# Mutating a minibinder against a lactococcin 972 family bacteriocin

The starting design is an 84-residue minibinder with no settled position on its target, a lactococcin 972 family bacteriocin from Spongiactinospora rosea.

Target, possibly a single domain of the protein: MITMAAVLVGVQTGPASAATYPVQLWMDKGSYNVGEYPYYSVTGPPYTPIYWSSTRDGSSTGEEDAYYGHRTDAHGNWTSFGGVWTSSHVGTWSKIAKLNGITATAYFSVC

Starting binder: SEEEEEEELSEEELEELEEDEELFEVRIDARLRGPDGSEGRQEITAPRVTIAFAKRMLRMMRRTARRRGLTLEATIRLRRRRRQ

The two are predicted to dock like this:
Amino acid sequence: MITMAAVLVGVQTGPASAATYPVQLWMDKGSYNVGEYPYYSVTGPPYTPIYWSSTRDGSSTGEEDAYYGHRTDAHGNWTSFGGVWTSSHVGTWSKIAKLNGITATAYFSVC
Amino acid sequence: SEEEEEEELSEEELEELEEDEELFEVRIDARLRGPDGSEGRQEITAPRVTIAFAKRMLRMMRRTARRRGLTLEATIRLRRRRRQ
Repeated sequence: MITMAAVLVGVQTGPASAATYPVQLWMDKGSYNVGEYPYYSVTGPPYTPIYWSSTRDGSSTGEEDAYYGHRTDAHGNWTSFGGVWTSSHVGTWSKIAKLNGITATAYFSVC
Repeated sequence: SEEEEEEELSEEELEELEEDEELFEVRIDARLRGPDGSEGRQEITAPRVTIAFAKRMLRMMRRTARRRGLTLEATIRLRRRRRQ
């Protein structure tokens, strides 16, 4: 099953609700093997930049509030596959999405 | 004399709190279980939000879990944010 690509960006949609939207990050698995791809699903305020951070084995991976041009769409959603896991990625991870200062963290392992 | 305390609440306890304009740092730590016994964990942290916002956070997590057929149990932690 192949899923969707990244979505485009837009302007703020609602006056009173944009700053108060909850944020979620879902990953498709709690554990991955080397050679697999993660699938990320983000929900939050519409048209909002997503900043990424991650840790492995309790330490920063060097991904710290990184911006890759990812934004939620008009419905507050963003989904995409990530890069393939290699042997250098093995460990216990957290992946953090931050939208408007609200963070959502998913925990998983790569084996 | 310090106000560094963190309150830990069940989902029900959060829903019963009165809503006002007081701001908190909120963390929701959710444990998710699939029908096959698989387990997941998600944590959401919001740095300056009202109780009403925290309730919306929890309700969104519940709705998402329900759509995906997952069982969700959450613990909510509130830390009072002082007004400066």

Every structure and binding outcome here is a computer prediction, not a measurement. Each mutant is made from, and compared with, the best design so far, called the reference. Mutations always refer to the binder.

## 1. Phe53→Ser

Phe53 lies in the binder's second helix, with no assignable target contacts. What happens when its aromatic ring gives way to a small polar group?

The mutant is predicted to bind worse and remains unplaced. Losing nonpolar surface may be the cost.

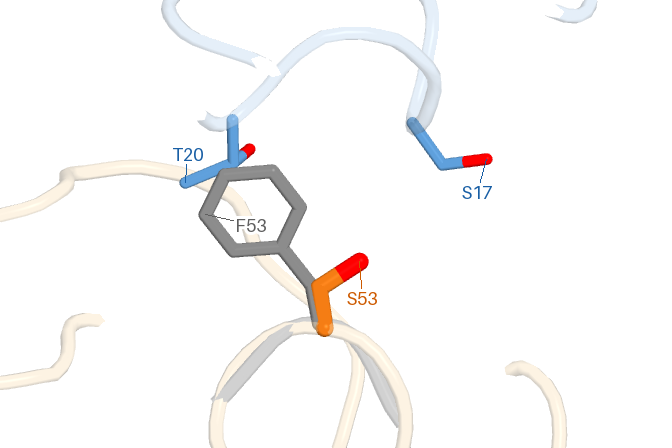
Phe53→Ser with target Ser17 and Thr20, the old binder overlaid on the new pose; close-ups show old side chains gray, new ones orange and target residues blue. The close-ups each come from a single predicted structure, whose polar contacts are dashed; the text counts only contacts that most of the models share.

## 2. Ile44→Gln

Ile44, in the third strand, has no reliable partner either. How does a polar amide compare?

Predicted affinity is about the same, so the reference stays. Gln44 rests against target Val23 and hydrogen-bonds to its backbone, perhaps only offsetting the loss of isoleucine's nonpolar bulk.

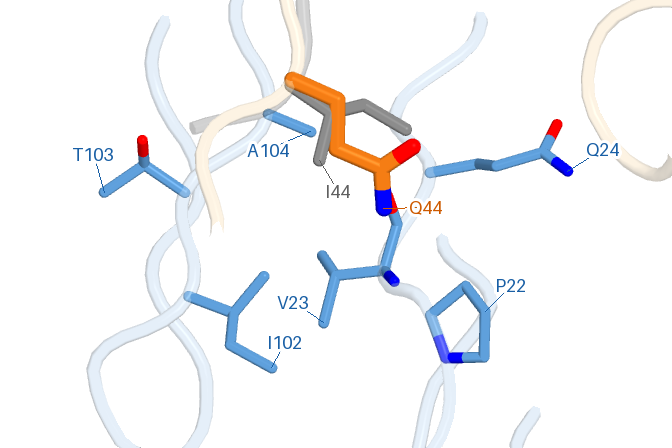
Ile44→Gln with target Val23, Gln24 and Ala104.

## 3. Ala46→Leu

Ala46 sits further along that strand, also without known contacts. What does a larger hydrophobic side chain do here?

The modelled interaction gets weaker. The binder still has no dependable placement, so crowding by leucine is only a guess.

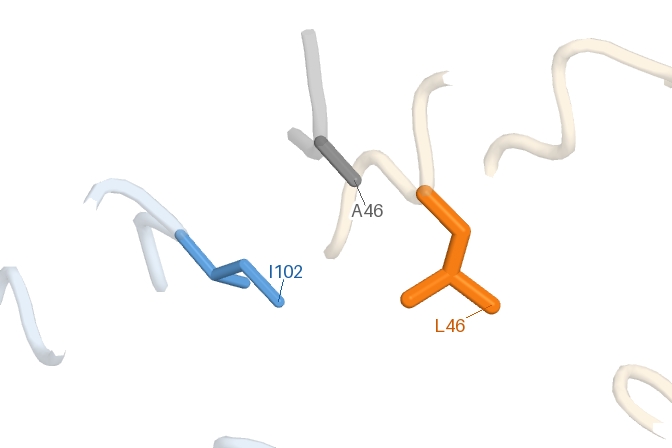
Ala46→Leu with target Ile102.

## 4. Leu32→Glu + Phe53→Tyr + Arg68→Lys

Leu32 is in the second strand, Phe53 and Arg68 in the second helix, none with a defined partner. How do a new negative charge, an added hydroxyl and a shorter basic side chain combine?

Together they are predicted to be damaging. No clear pose emerges, and no single mutation can be blamed.

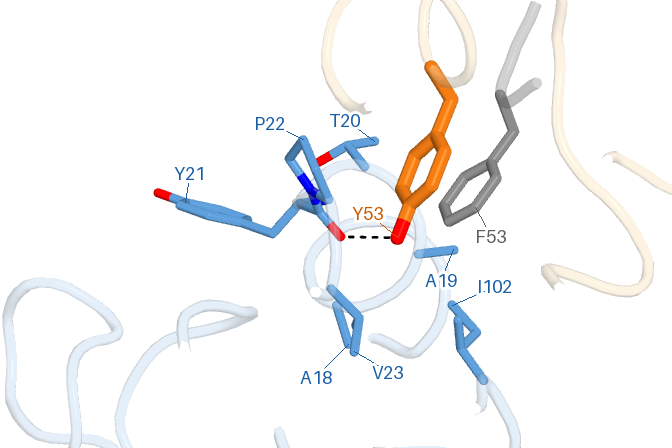
Phe53→Tyr with target Ala19, Thr20, Tyr21, Pro22 and Ile102.

## 5. Met61→Phe

Met61 is a flexible residue of the second helix, with no established contact. Does a rigid ring suit the position?

This mutant is less likely to bind, by the model. Its placement stays uncertain, leaving no contacts to explain why.

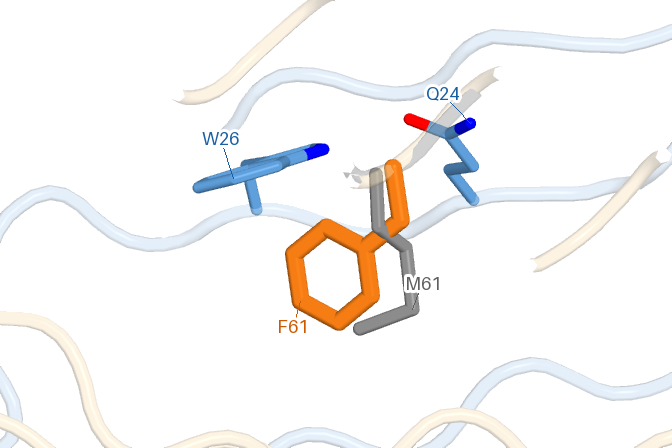
Met61→Phe with target Gln24 and Trp26, the old binder overlaid on the new pose.

## 6. Phe53→Val

Phe53 still has no assigned partner in the reference. Can a smaller hydrophobic residue stand in for it?

Predicted affinity decreases, and the pose remains unresolved. Taken with serine, valine suggests that the ring's size or shape matters.

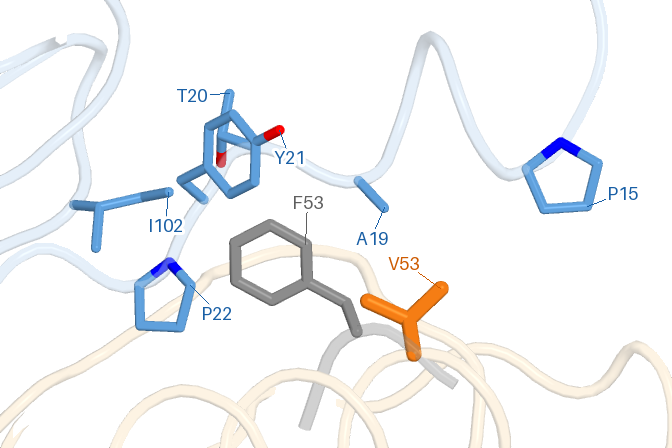
Phe53→Val with target Ala19, Thr20, Tyr21, Pro22 and Ile102.

## 7. Pro47→Glu

Pro47 occupies the loop after the third strand, its contacts unknown. What follows from making it flexible and acidic?

The binder is predicted to bind worse, again without a settled position. Proline restricts the backbone and may help shape this loop.

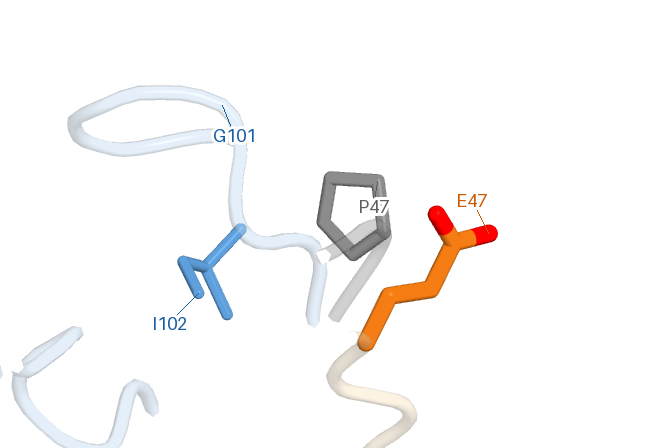
Pro47→Glu with target Gly101 and Ile102.

## 8. Arg68→Leu

Arg68, late in the second helix, has no identifiable partner. What if this long, charged side chain becomes shorter and nonpolar?

The mutation is predicted to be damaging. With neither design reliably docked, the cause is unclear.

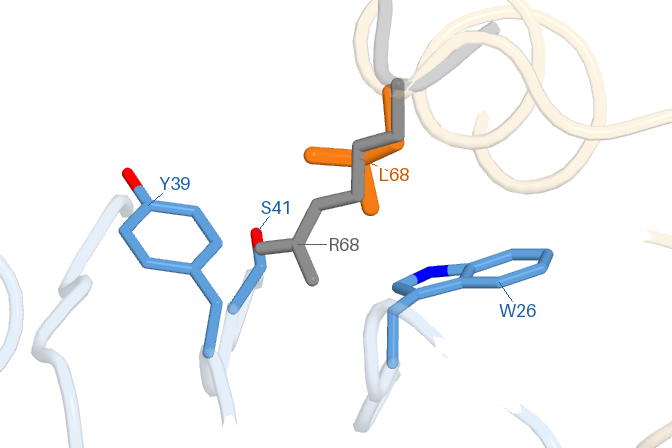
Arg68→Leu with target Trp26, Tyr39 and Ser41, the old binder overlaid on the new pose.

## 9. Met60→Phe

Met60, midway along the same helix, also lacks defined contacts. How does an aromatic replacement fare?

The modelled interaction weakens, and the binder stays unplaced. A broad ring may fit less easily than a pliable chain.

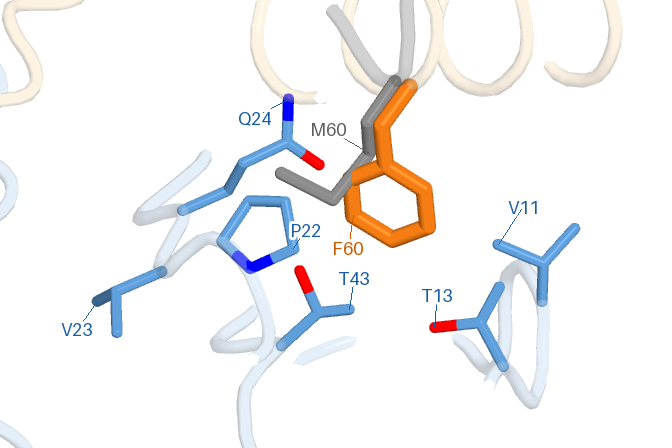
Met60→Phe with target Pro22, Val23, Gln24 and Thr43.

## 10. Met57→Leu + Met60→Leu + Arg67→Lys

These second-helix residues have no known partners. What comes of branching both methionines while keeping the positive charge at 67?

The mutant is predicted to bind worse. No trustworthy pose appears, and the individual effects cannot be separated.

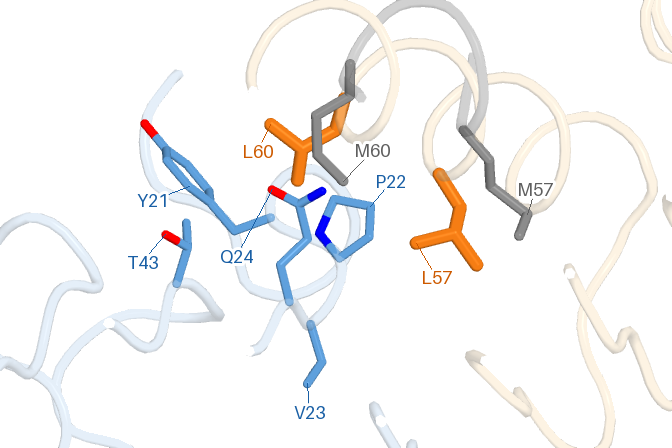
Met57→Leu + Met60→Leu with target Pro22, Val23, Gln24 and Thr43.

## 11. Gly40→Ile + Ile44→Val + Met57→Leu

Gly40 and Ile44 belong to the third strand and Met57 to the second helix, all without assignable contacts. How does this redistribution of hydrophobic bulk play out?

Predicted affinity increases greatly, and the mutant becomes the reference. The binder now has a defined position: Ile40 meets target Lys29, Val44 meets target Ala104, and Leu57 lies against target Pro22. Isoleucine favors strands far more than glycine does and may steady this one, though no mutation can be credited alone.

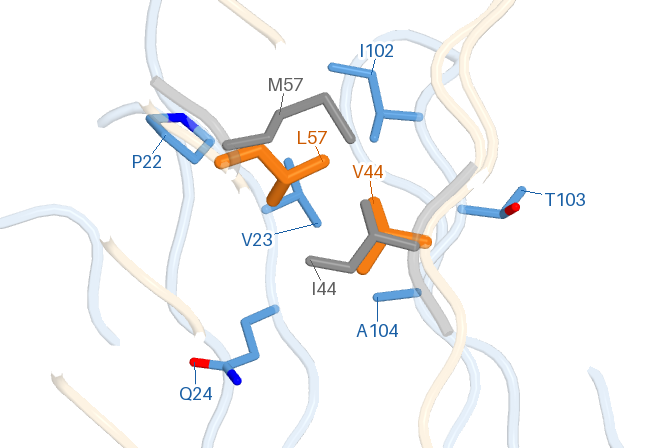
Ile44→Val + Met57→Leu with target Pro22, Val23, Ile102 and Ala104.

## 12. Arg68→Gln

In the new reference, Arg68 leans on target Trp26. Can a neutral amide do the same job?

The model makes binding less likely, although Gln68 still touches that tryptophan. Arginine's reach and flat, charged tip may suit the aromatic ring better, which would also fit the leucine result.

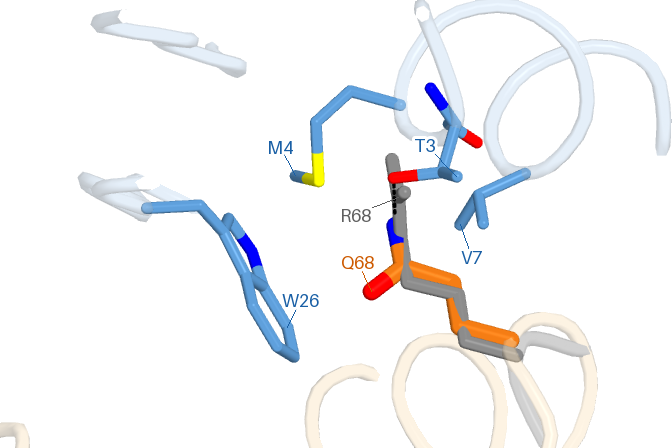
Arg68→Gln with target Trp26, the old binder overlaid on the new pose.

## 13. Gln42→Phe

Gln42, in the third strand, also touches target Trp26. What happens with a second aromatic ring beside it?

The modelled interaction gets much weaker, and the defined pose is lost. Phenylalanine may be too bulky here, and its side chain cannot hydrogen-bond.

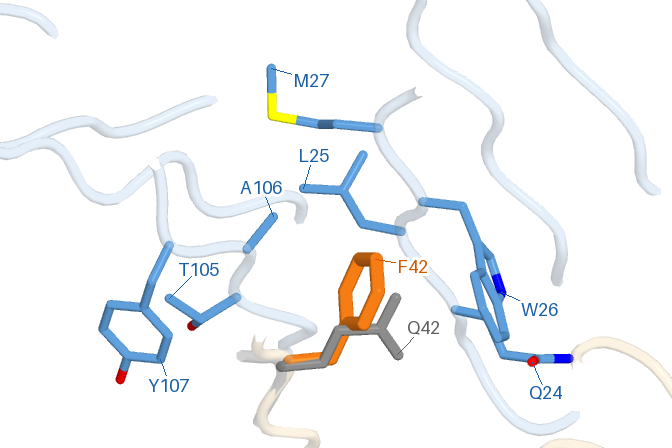
Gln42→Phe with target Gln24, Leu25, Trp26 and Tyr107.

## 14. Met60→Leu

Met60 now contacts target Pro22, Val23, Gln24 and Thr43. What does leucine do on its own?

It is predicted to be advantageous and is carried forward. Leu60 keeps those partners except Val23, so added contact does not explain the gain. Leucine may offer a better fit than phenylalanine with less flexibility than methionine. Its presence in the weaker mutant 10 shows how a combination or a different background can hide a useful mutation.

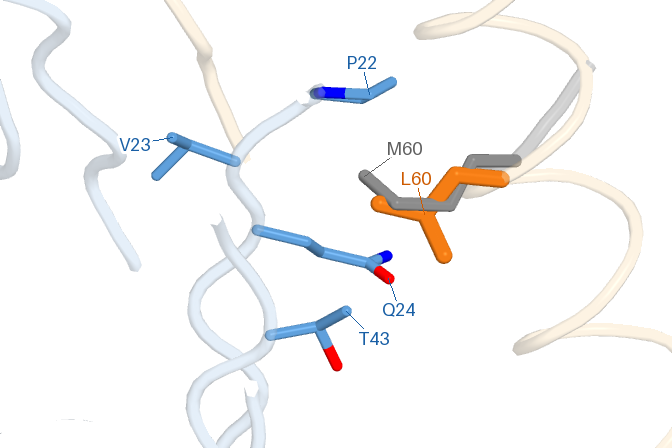
Met60→Leu with target Pro22, Val23, Gln24 and Thr43.

## 15. Phe53→Pro

Phe53 nestles against target Thr20, Tyr21, Pro22 and Ile102. How does proline's small ring compare?

Predicted affinity drops sharply, and the binder no longer docks reliably. Like serine and valine, proline probably cannot cover this patch, and it may also distort the helix.

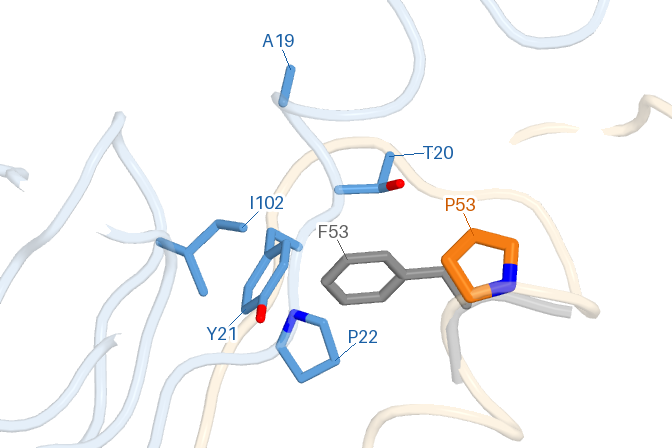
Phe53→Pro with target Thr20, Tyr21, Pro22 and Ile102.

## 16. Pro47→His

Pro47 rests on target Gly101 and Ile102. Does a larger, polar ring suit this loop?

The mutant is predicted to bind far worse. His47 only grazes Gly101 and leaves Ile102. Elsewhere, binder Leu60 loses target Gln24, while binder Glu43 gains a hydrogen bond to target Tyr107. As with glutamate, losing proline's compact, rigid shape is a plausible cause.

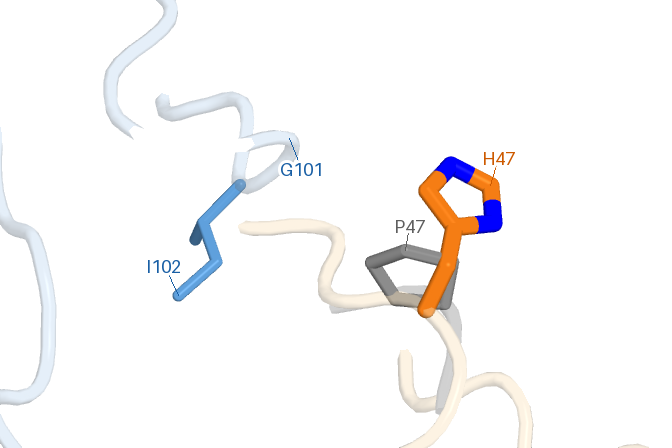
Pro47→His with target Gly101 and Ile102.

## 17. Arg56→Ala

Arg56, in the second helix, hydrogen-bonds to the backbone of target Thr20. What is the effect of trimming it to a methyl group?

The modelled interaction gets much stronger, making this mutant the reference. Ala56 sits against target Pro22, binder Leu60 picks up target Val23, and binder Glu43 hydrogen-bonds to target Tyr107. That bond also formed in mutant 16, so it is unlikely to suffice. More probably, the small side chain lets the helix settle more snugly.

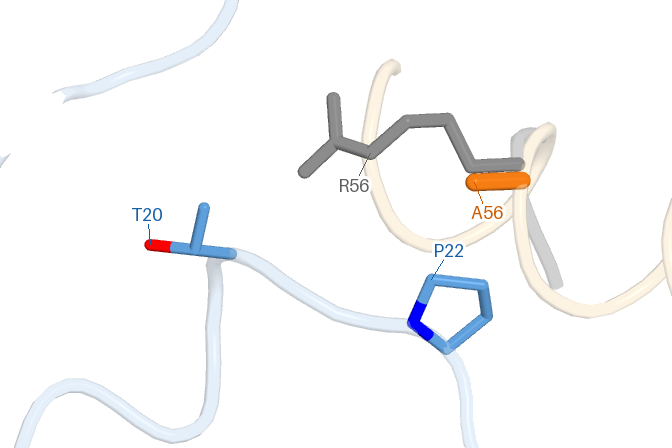
Arg56→Ala with target Thr20 and Pro22.

## 18. Gly69→Asp

Gly69, in the loop after the second helix, makes no lasting contact with the target. Does a negative charge matter here?

The mutation is predicted to be tolerated, with no real gain, and is not kept. Asp69 also stays clear of the target, which likely explains the indifference.

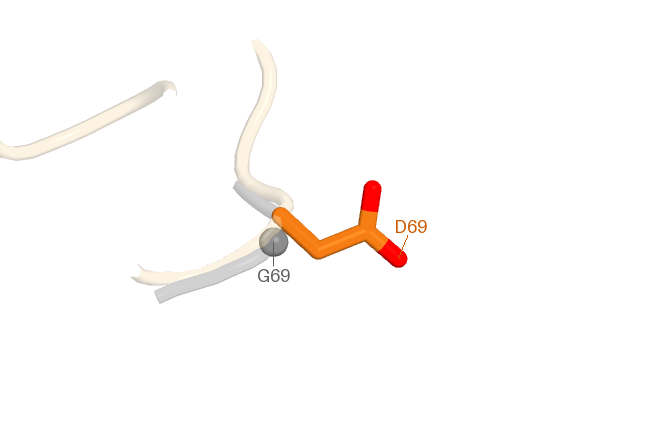
Gly69→Asp, with no target residue near enough to be drawn.

## The resulting design

Mutant 17 is the best overall, carrying Gly40→Ile + Ile44→Val + Arg56→Ala + Met57→Leu + Met60→Leu. It is predicted to bind far better than the starting design, through a confidently modelled interface.

Final binder: SEEEEEEELSEEELEELEEDEELFEVRIDARLRGPDGSEIRQEVTAPRVTIAFAKALLRLMRRTARRRGLTLEATIRLRRRRRQ

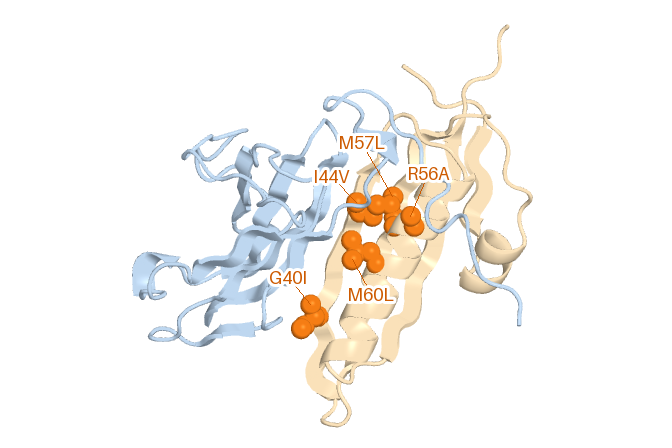
The whole final complex, with the target pale blue, the binder pale orange and side chains that differ from the start as orange spheres.

## What this target wants

The predictions favor a binder that pairs a strand with the target's own. The backbones of binder Arg41, Glu43 and Thr45 hydrogen-bond to those of target Tyr107, Thr105 and Thr103, respectively. Binder Gln42 adds bonds to target Gln24 and the backbone of target Leu25, suggesting a need for a slim polar side chain there. Compact nonpolar residues follow: binder Val44 meets target Ala104, while binder Ala46 and Pro47 meet target Ile102.

Alongside the strand, the predictions favor a nonpolar helix face around target Pro22, with phenylalanine at binder position 53, alanine at 56, and leucine at 57 and 60. Target Trp26 anchors another cluster, made of binder Ile40, Thr64, Arg68 and Leu70, and Thr64 also hydrogen-bonds to target Gln24. Support for Ile40, Val44 and Leu57 comes only as a group.

In the binder, the model argues against shrinking Phe53, replacing Pro47 or Arg68, enlarging Ala46, and putting phenylalanine at 42, 60 or 61, though some of that evidence comes from designs without a settled pose. At position 56, it prefers a small, close-fitting side chain even at the price of a hydrogen bond.